The target is the toxin component of a GNAT family toxin-antitoxin system from Actinomycetes, possibly a single domain of it.

Target sequence: MADGSLLVWVCRDPESAGGIVGTVSLALARKPNGRHRADLIKLAVHRAARGRGLARALPATAEAAARASGVTLLMLDTATGSQAERVYLADGWTRYGIVPDYAADPGGSLEDCSFFYKQLTDASG

Starting nanobody, numbered sequentially along the chain: DVQLVESGGGLVQPGGSLRLSCAASESSFLGGNMAWYRQGPGEQRELVAVILFGGFQAYADSVKGRFTISRDNAKNMVYLLMSNLRPEDTAVYYCNRGHYPPWGQGTQVTVSS

Co-folded model of the target and the binder:
Amino acid sequence: MADGSLLVWVCRDPESAGGIVGTVSLALARKPNGRHRADLIKLAVHRAARGRGLARALPATAEAAARASGVTLLMLDTATGSQAERVYLADGWTRYGIVPDYAADPGGSLEDCSFFYKQLTDASG
Amino acid sequence: DVQLVESGGGLVQPGGSLRLSCAASESSFLGGNMAWYRQGPGEQRELVAVILFGGFQAYADSVKGRFTISRDNAKNMVYLLMSNLRPEDTAVYYCNRGHYPPWGQGTQVTVSS
């Protein structure tokens, strides 16, 4: 955060009390040989704002920010079988692995996570 | 062809305000997300604000609460209201639909005493 290695975007709906309705972050790699890649993390959309396109728009915002920062490879993970996984598969992300019991859900049960990458060098303009 | 013209920059004291404008020659602004980027000396461009289809706004955390993006689709204009400006906000500011050509010439914002 303090050194610029974490870039955070917050989304608000100006028509409602100014509350945050979504967020997305990029964690930039700190190693010199990895500065071309970043992790897309902390993607969240408030349930009151669901169905209004934010689940697709916020990753696109993060992608634009990554390109501006010179990033050519994005990474993320999400729960295997989730709706988010289906969205990423449809939006040109490549799943490269599934890791069993990677994360705990809100109830504490372990769940598998799917790991994805997206190369940015094919988009020119 | 779209042509983008940024304006409204200038020299301002810390804590001051400026309103940037972005004019587009084509109605392509009407169909999608619009963004403001900035580029400081020796730096890459960074995305600072996005107005999303449907009116949602997203901001880099470094400018949240100080900058407001808006647009007027009837006039094909996008604005960035910048308040409580800091020396770190010194940059050339650009508007764009994404991080791809074409780019306008930008508008210089300089925050110093």

Every structure and every effect on binding described here is a computed estimate, and none has been measured.

The first candidate is F56L. In the starting design, F56 of the binder's CDR2 rests against target residues C11, D13, V21, R52 and L54. The variant's predicted affinity is lower than the starting design's. It has no reliable bound pose, so there are no new contacts to read. Leucine keeps the hydrophobic character, which suggests that the site also needs the breadth or flatness of a ring.

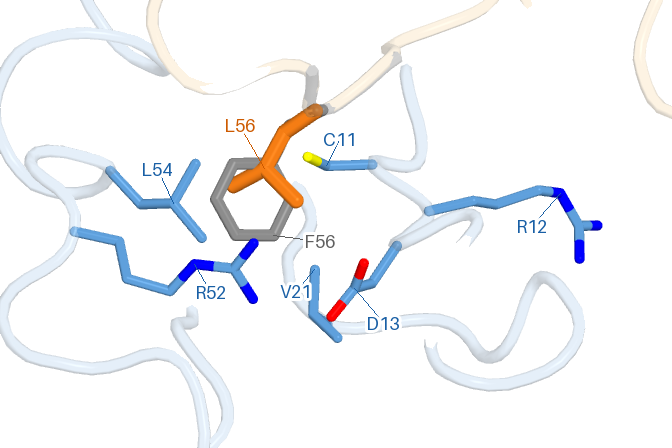
F56L beside target C11, D13, V21, R52 and L54, with the old side chain in gray, the new one in orange and target residues in blue. Here and below, any dashes link polar atoms that lie close in one sampled model; the discussion ignores those that don't recur across predictions.

F56S puts a small hydroxyl side chain in place of the same ring. This variant is predicted to bind less avidly than the working design, which is still the starting sequence. Its placement on the target is uncertain. Serine is short and polar, and probably cannot cover the nonpolar surface of target C11, V21 and L54.

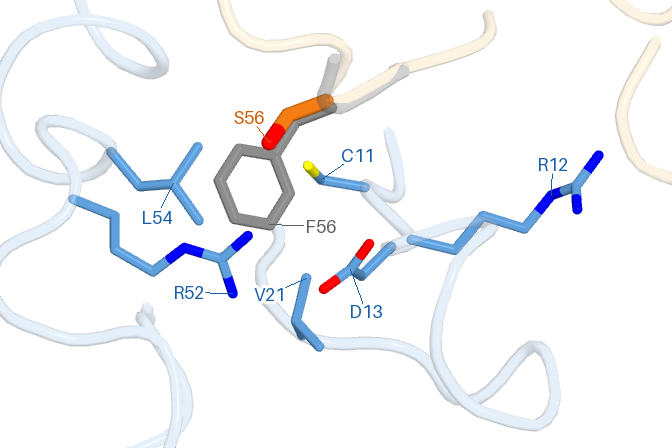
F56S laid onto the earlier design's pose, near target C11, D13, V21, R52 and L54.

F56G removes the side chain from that patch altogether. Predicted affinity is diminished, and again no dependable pose emerges. Glycine offers nothing to pack with and makes the backbone more flexible, either of which could contribute.

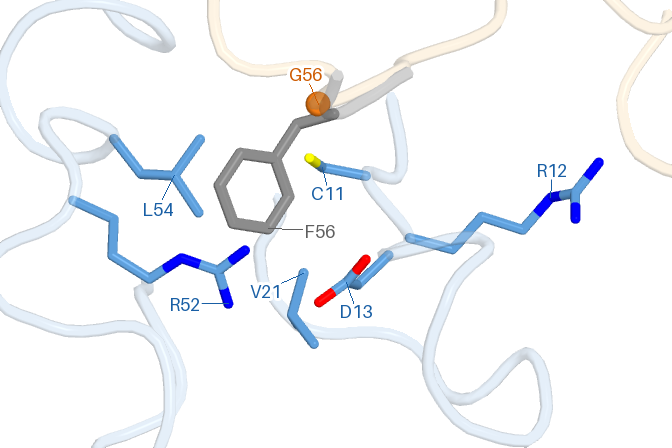
F56G laid onto the earlier design's pose, with target C11, D13, V21, R52 and L54.

F56V tries a compact, branched hydrophobe where the ring meets the target. Its computed affinity is lower than the working design's, and its binding mode is unresolved. With leucine, serine, glycine and valine all falling short, the simplest inference is that this patch needs a large aromatic surface. F56 stays.

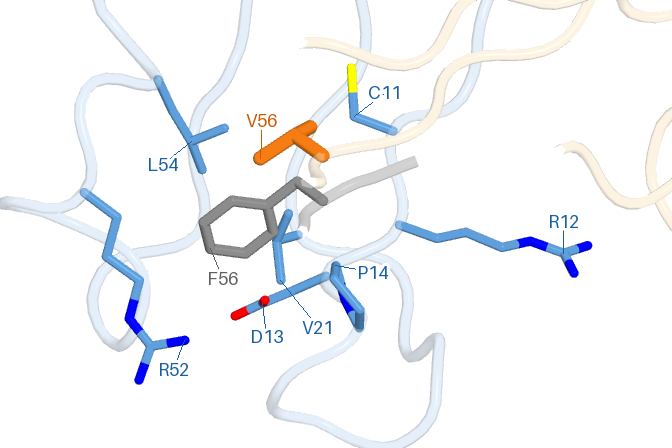
F56V with target C11, R12, D13, P14, V21, R52 and L54.

The next candidate combines F53S in CDR2 with Y100R in CDR3. Binder F53 has no consistent contact with the target, while Y100 hydrogen-bonds to target R67 and lies against R67 and A123. The variant is expected to bind far more avidly than the working design. S53 also makes no lasting contact. R100 stays against A123 and forms a salt bridge with target E63, although it brings its positive charge close to R67. In the framework, binder R45 now meets target A68, and binder L47 gains a backbone hydrogen bond to target W9.

The salt bridge is an attractive explanation, and removing an exposed phenylalanine might also help. Because the substitutions arrive together, neither can take the credit alone. Both enter the working design.

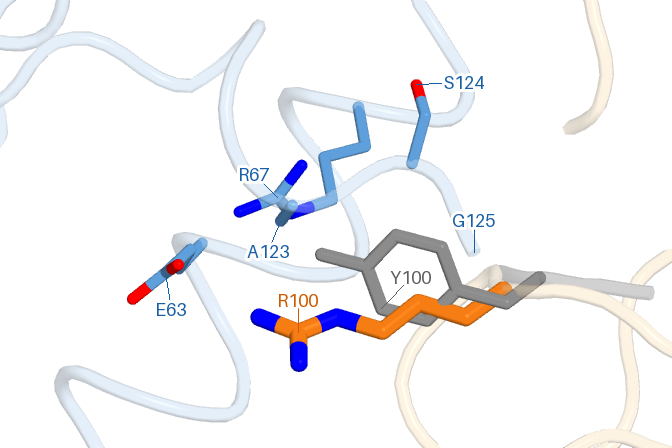
Y100R with target E63, R67, A123, S124 and G125.

H99N changes the neighboring CDR3 residue, a histidine that lies against A64, R67 and A68 on a target helix. Predicted affinity falls sharply. Asparagine only grazes those residues, and other contacts disappear: binder R45 with target A68, F56 with target A49, and A58 with target C11. The smaller amide probably cannot replace the ring's packing surface, and the distant losses suggest that the whole binder sits differently. H99 is kept.

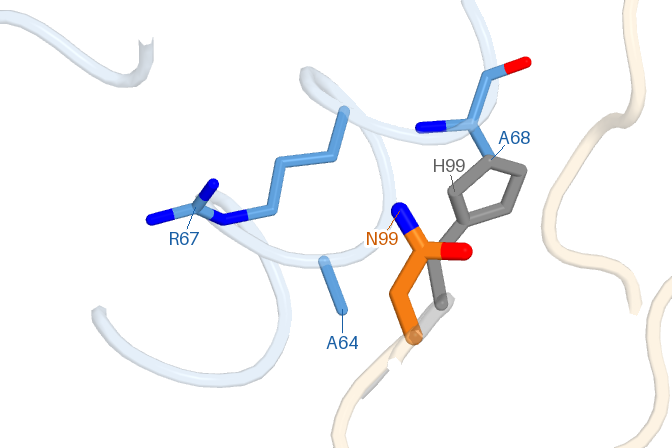
H99N beside target A64, R67 and A68.

V50P and F56V are tried together in CDR2. Binder V50 touches target T61, and F56 at this stage covers target C11, D13, V21, A49, R52 and L54. The pair's modelled affinity is much lower than the working design's, and no trustworthy pose is found. F56V was already unfavorable alone in the starting design, so it may account for much of the loss. Proline could also disturb the backbone at position 50, but this candidate cannot show that.

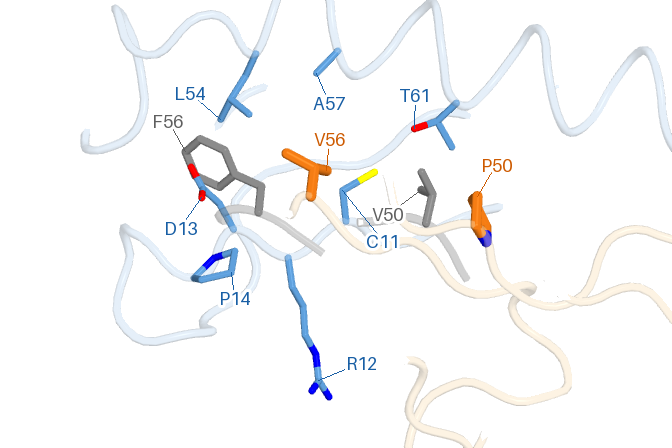
F56V and V50P with target C11, R12, D13, P14, L54, A57 and T61.

Y59W enlarges a CDR2 residue that forms a backbone-to-backbone hydrogen bond with V10, on a target strand, and leans on target R12. The variant is predicted to bind much less avidly than the working design. Tryptophan keeps both interactions and adds packing on V10. However, binder L47 trades its backbone hydrogen bond to target W9 for a packing contact, and binder R45 leaves target A68. The bulkier ring may shift the framework against the target, so that extra local contact comes at a cost elsewhere. Y59 remains.

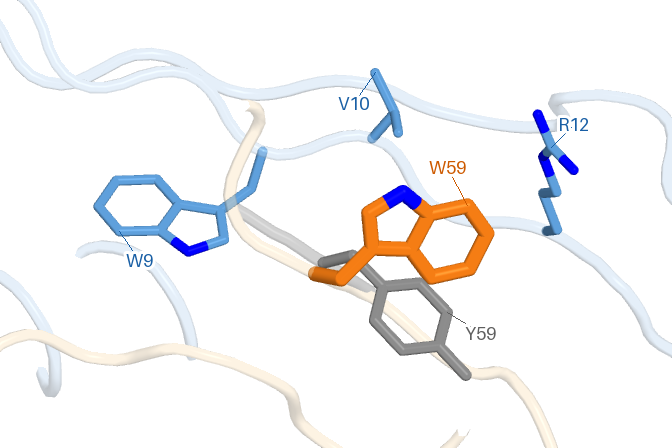
Y59W with target W9, V10 and R12.

L52Q replaces a CDR2 leucine that rests on A57 in a target helix. Predicted affinity is greatly diminished, and the variant cannot be placed with confidence. Glutamine is similar in size but ends in a polar amide, and the target's alanine side chain offers it no hydrogen-bond partner. The loss of nonpolar packing is a plausible cause.

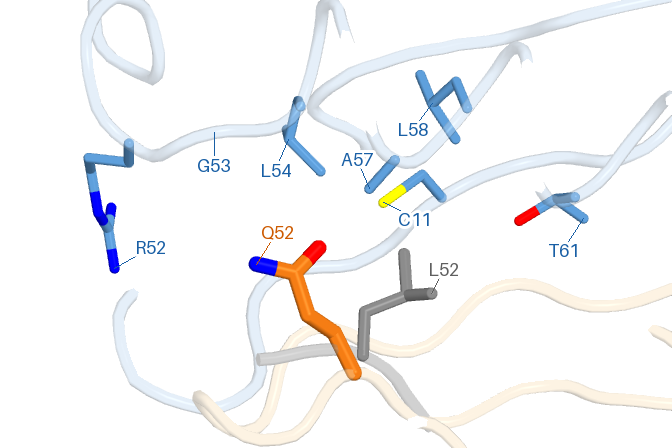
L52Q laid onto the earlier design's pose, near target C11, L54, A57, L58 and T61.

The next candidate pairs A58Y with R100E. Binder A58, in CDR2, touches target C11, while R100 pairs with target E63, lies near R67 and contacts A123. Computed affinity is far below the working design's, with no reliable pose to inspect. Tyrosine may be too bulky for position 58, and glutamate at 100 would face E63 with a like charge, even though R67 could attract it. Either or both may be responsible, and neither is kept.

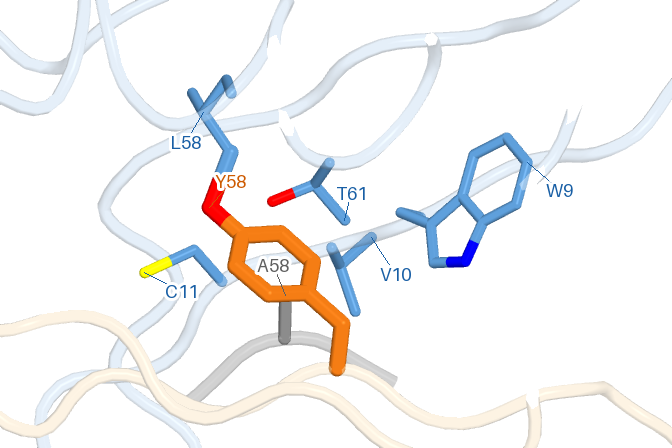
A58Y with target W9, V10, C11, L58 and T61.

L52G strips away the leucine side chain that meets target A57. This variant is expected to bind far less avidly than the working design, and its pose is uncertain. Glycine and glutamine are very different replacements, but both give up a hydrophobic side chain. Leucine therefore seems to matter for packing against the helix, for supporting the shape of CDR2, or for both.

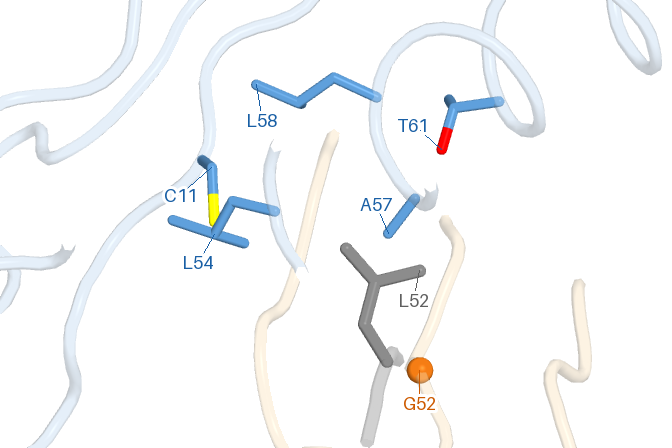
L52G with target C11, L54, A57, L58 and T61.

P101T alters a CDR3 proline that has no consistent target contact. Predicted affinity improves over the working design. Threonine makes no lasting contact either, so any effect is presumably indirect. Binder L47 gains packing on target W9 and binder W103 reaches target A68, while L47 loses target A64, F56 loses target A49 and Y59 loses target R12. These mixed changes do not clearly explain the gain, though releasing proline's backbone constraint may let CDR3 settle differently. T101 is carried forward.

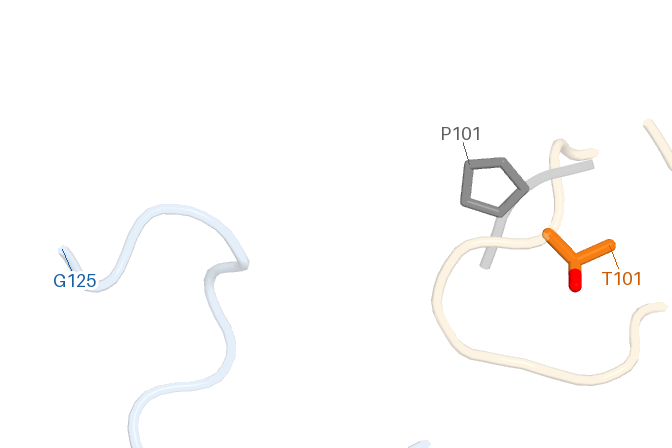
P101T with target G125.

A58I enlarges the small CDR2 side chain that touches target C11. Its modelled affinity is higher than the working design's. Isoleucine reaches W9 and C11 on the target strand as well as L58 and T61 on the target helix. Binder Y59 also regains target R12, and binder K64 contacts target V10. The branched hydrocarbon appears to fill a largely nonpolar space between strand and helix that alanine leaves partly empty. I58 joins the working design.

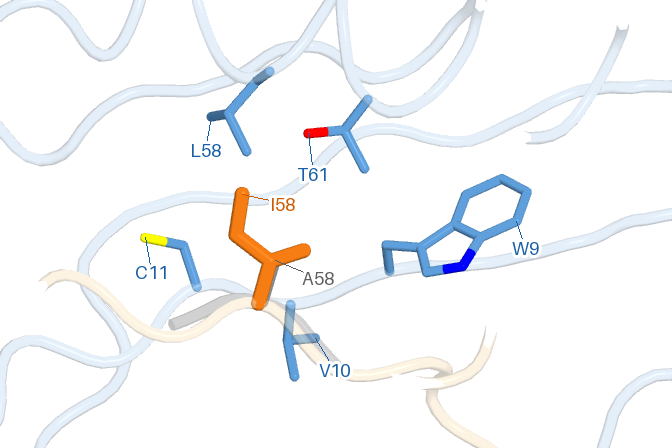
A58I among target W9, V10, C11, L58 and T61.

I58F puts an aromatic ring in place of the isoleucine lying against target W9, C11, L58 and T61. The variant is expected to bind less avidly than the working design. Phenylalanine keeps C11, L58 and T61 and picks up target A57, but it loses W9. A rigid, flat ring apparently fits this space less well than a branched chain. That reading agrees with the earlier candidate containing A58Y, although its second substitution clouds the comparison. I58 stays.

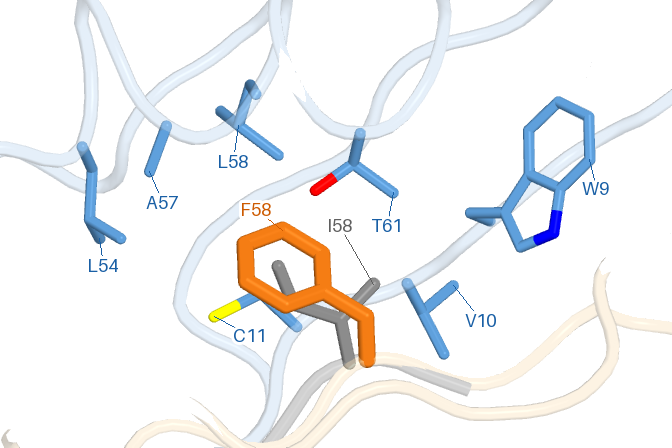
I58F with target W9, C11, A57, L58 and T61.

Q57E and T101G come as a pair. Binder Q57, in CDR2, forms a backbone-to-backbone hydrogen bond with target R12, and T101 has no regular contact. Predicted affinity is retained at about the same level. E57 keeps the backbone bond, adds a salt bridge to R12 and touches target P14. G101 makes no stable contact, and binder Y59 loses its packing on R12. A surface salt bridge often gains little because both charges are already well solvated, but the two substitutions could also offset each other. Neither is adopted.

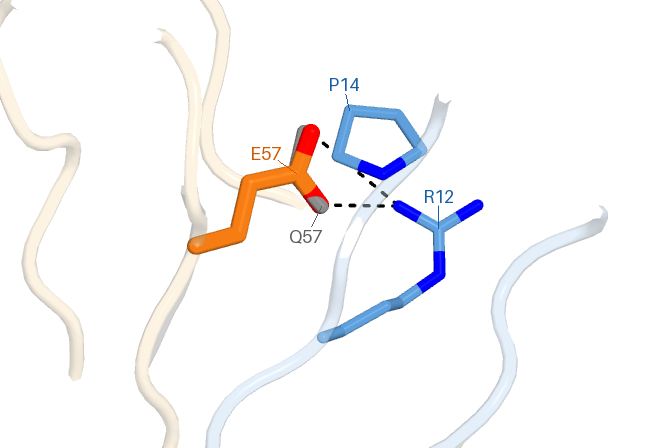
Q57E beside target R12 and P14.

V50S changes a CDR2 valine that by now only brushes target T61. Its computed affinity is similar to the working design's. Serine has no consistent target contact, and binder L47 loses its packing on T61. The valine side chain seems to contribute little to predicted binding in this design, but serine offers no advantage, so V50 is kept.

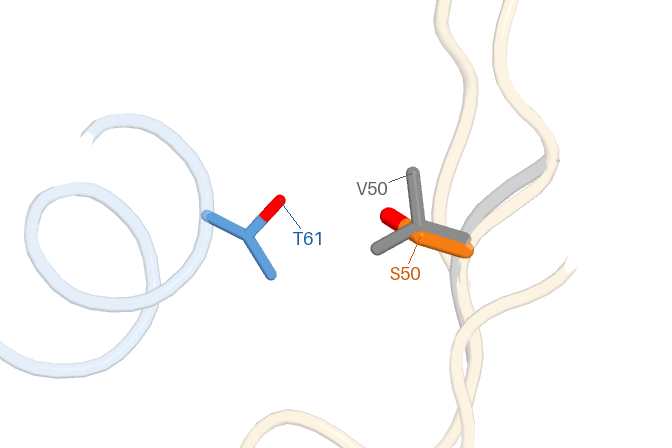
V50S with target T61.

The best design overall carries F53S, A58I, Y100R and P101T. It has a confidently modelled interface and is predicted to bind far better than the starting nanobody.

Final sequence: DVQLVESGGGLVQPGGSLRLSCAASESSFLGGNMAWYRQGPGEQRELVAVILSGGFQIYADSVKGRFTISRDNAKNMVYLLMSNLRPEDTAVYYCNRGHRTPWGQGTQVTVSS

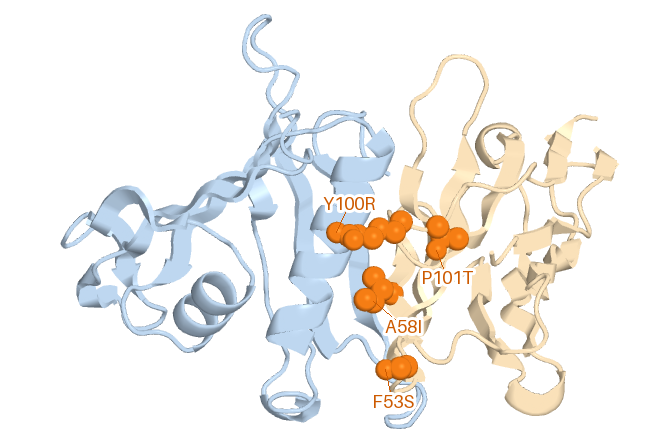
The whole final complex, with the target in pale blue, the binder in pale orange and side chains that differ from the start as orange spheres.

The predictions favor a binder that runs its backbone along the target's strand and adjoining loop while packing against the nearby helix. Binder L47, Q57, Y59 and D61 make backbone hydrogen bonds to target W9, R12, V10 and V8, respectively. Binder Y37, Q44, R45 and L47 cover the helical face at target T61, A65, A68 and S69, so the framework carries a substantial part of the interface.

The favored side chains are phenylalanine at binder position 56, over target C11, V21 and L54, and a branched aliphatic residue, isoleucine, at 58, between strand and helix. Tyrosine suits 59, and histidine suits 99, against target R67. Leucine is preferred at 52, even though it is not among the final design's steady contacts. Arginine at 100 is favored together with serine at 53, though their separate contributions are unknown and the salt bridge to target E63 is not a steady feature of the final model. Threonine is preferred to proline at 101, probably for indirect reasons.

The predictions argue against smaller, nonaromatic residues at 56, a ring at 58, tryptophan at 59, asparagine at 99, and glutamine or glycine at 52. Proline at 50 and glutamate at 100 appear only in unfavorable pairs and remain unproven, while serine at 50 and the pairing of glutamate at 57 with glycine at 101 are tolerated without predicted gain.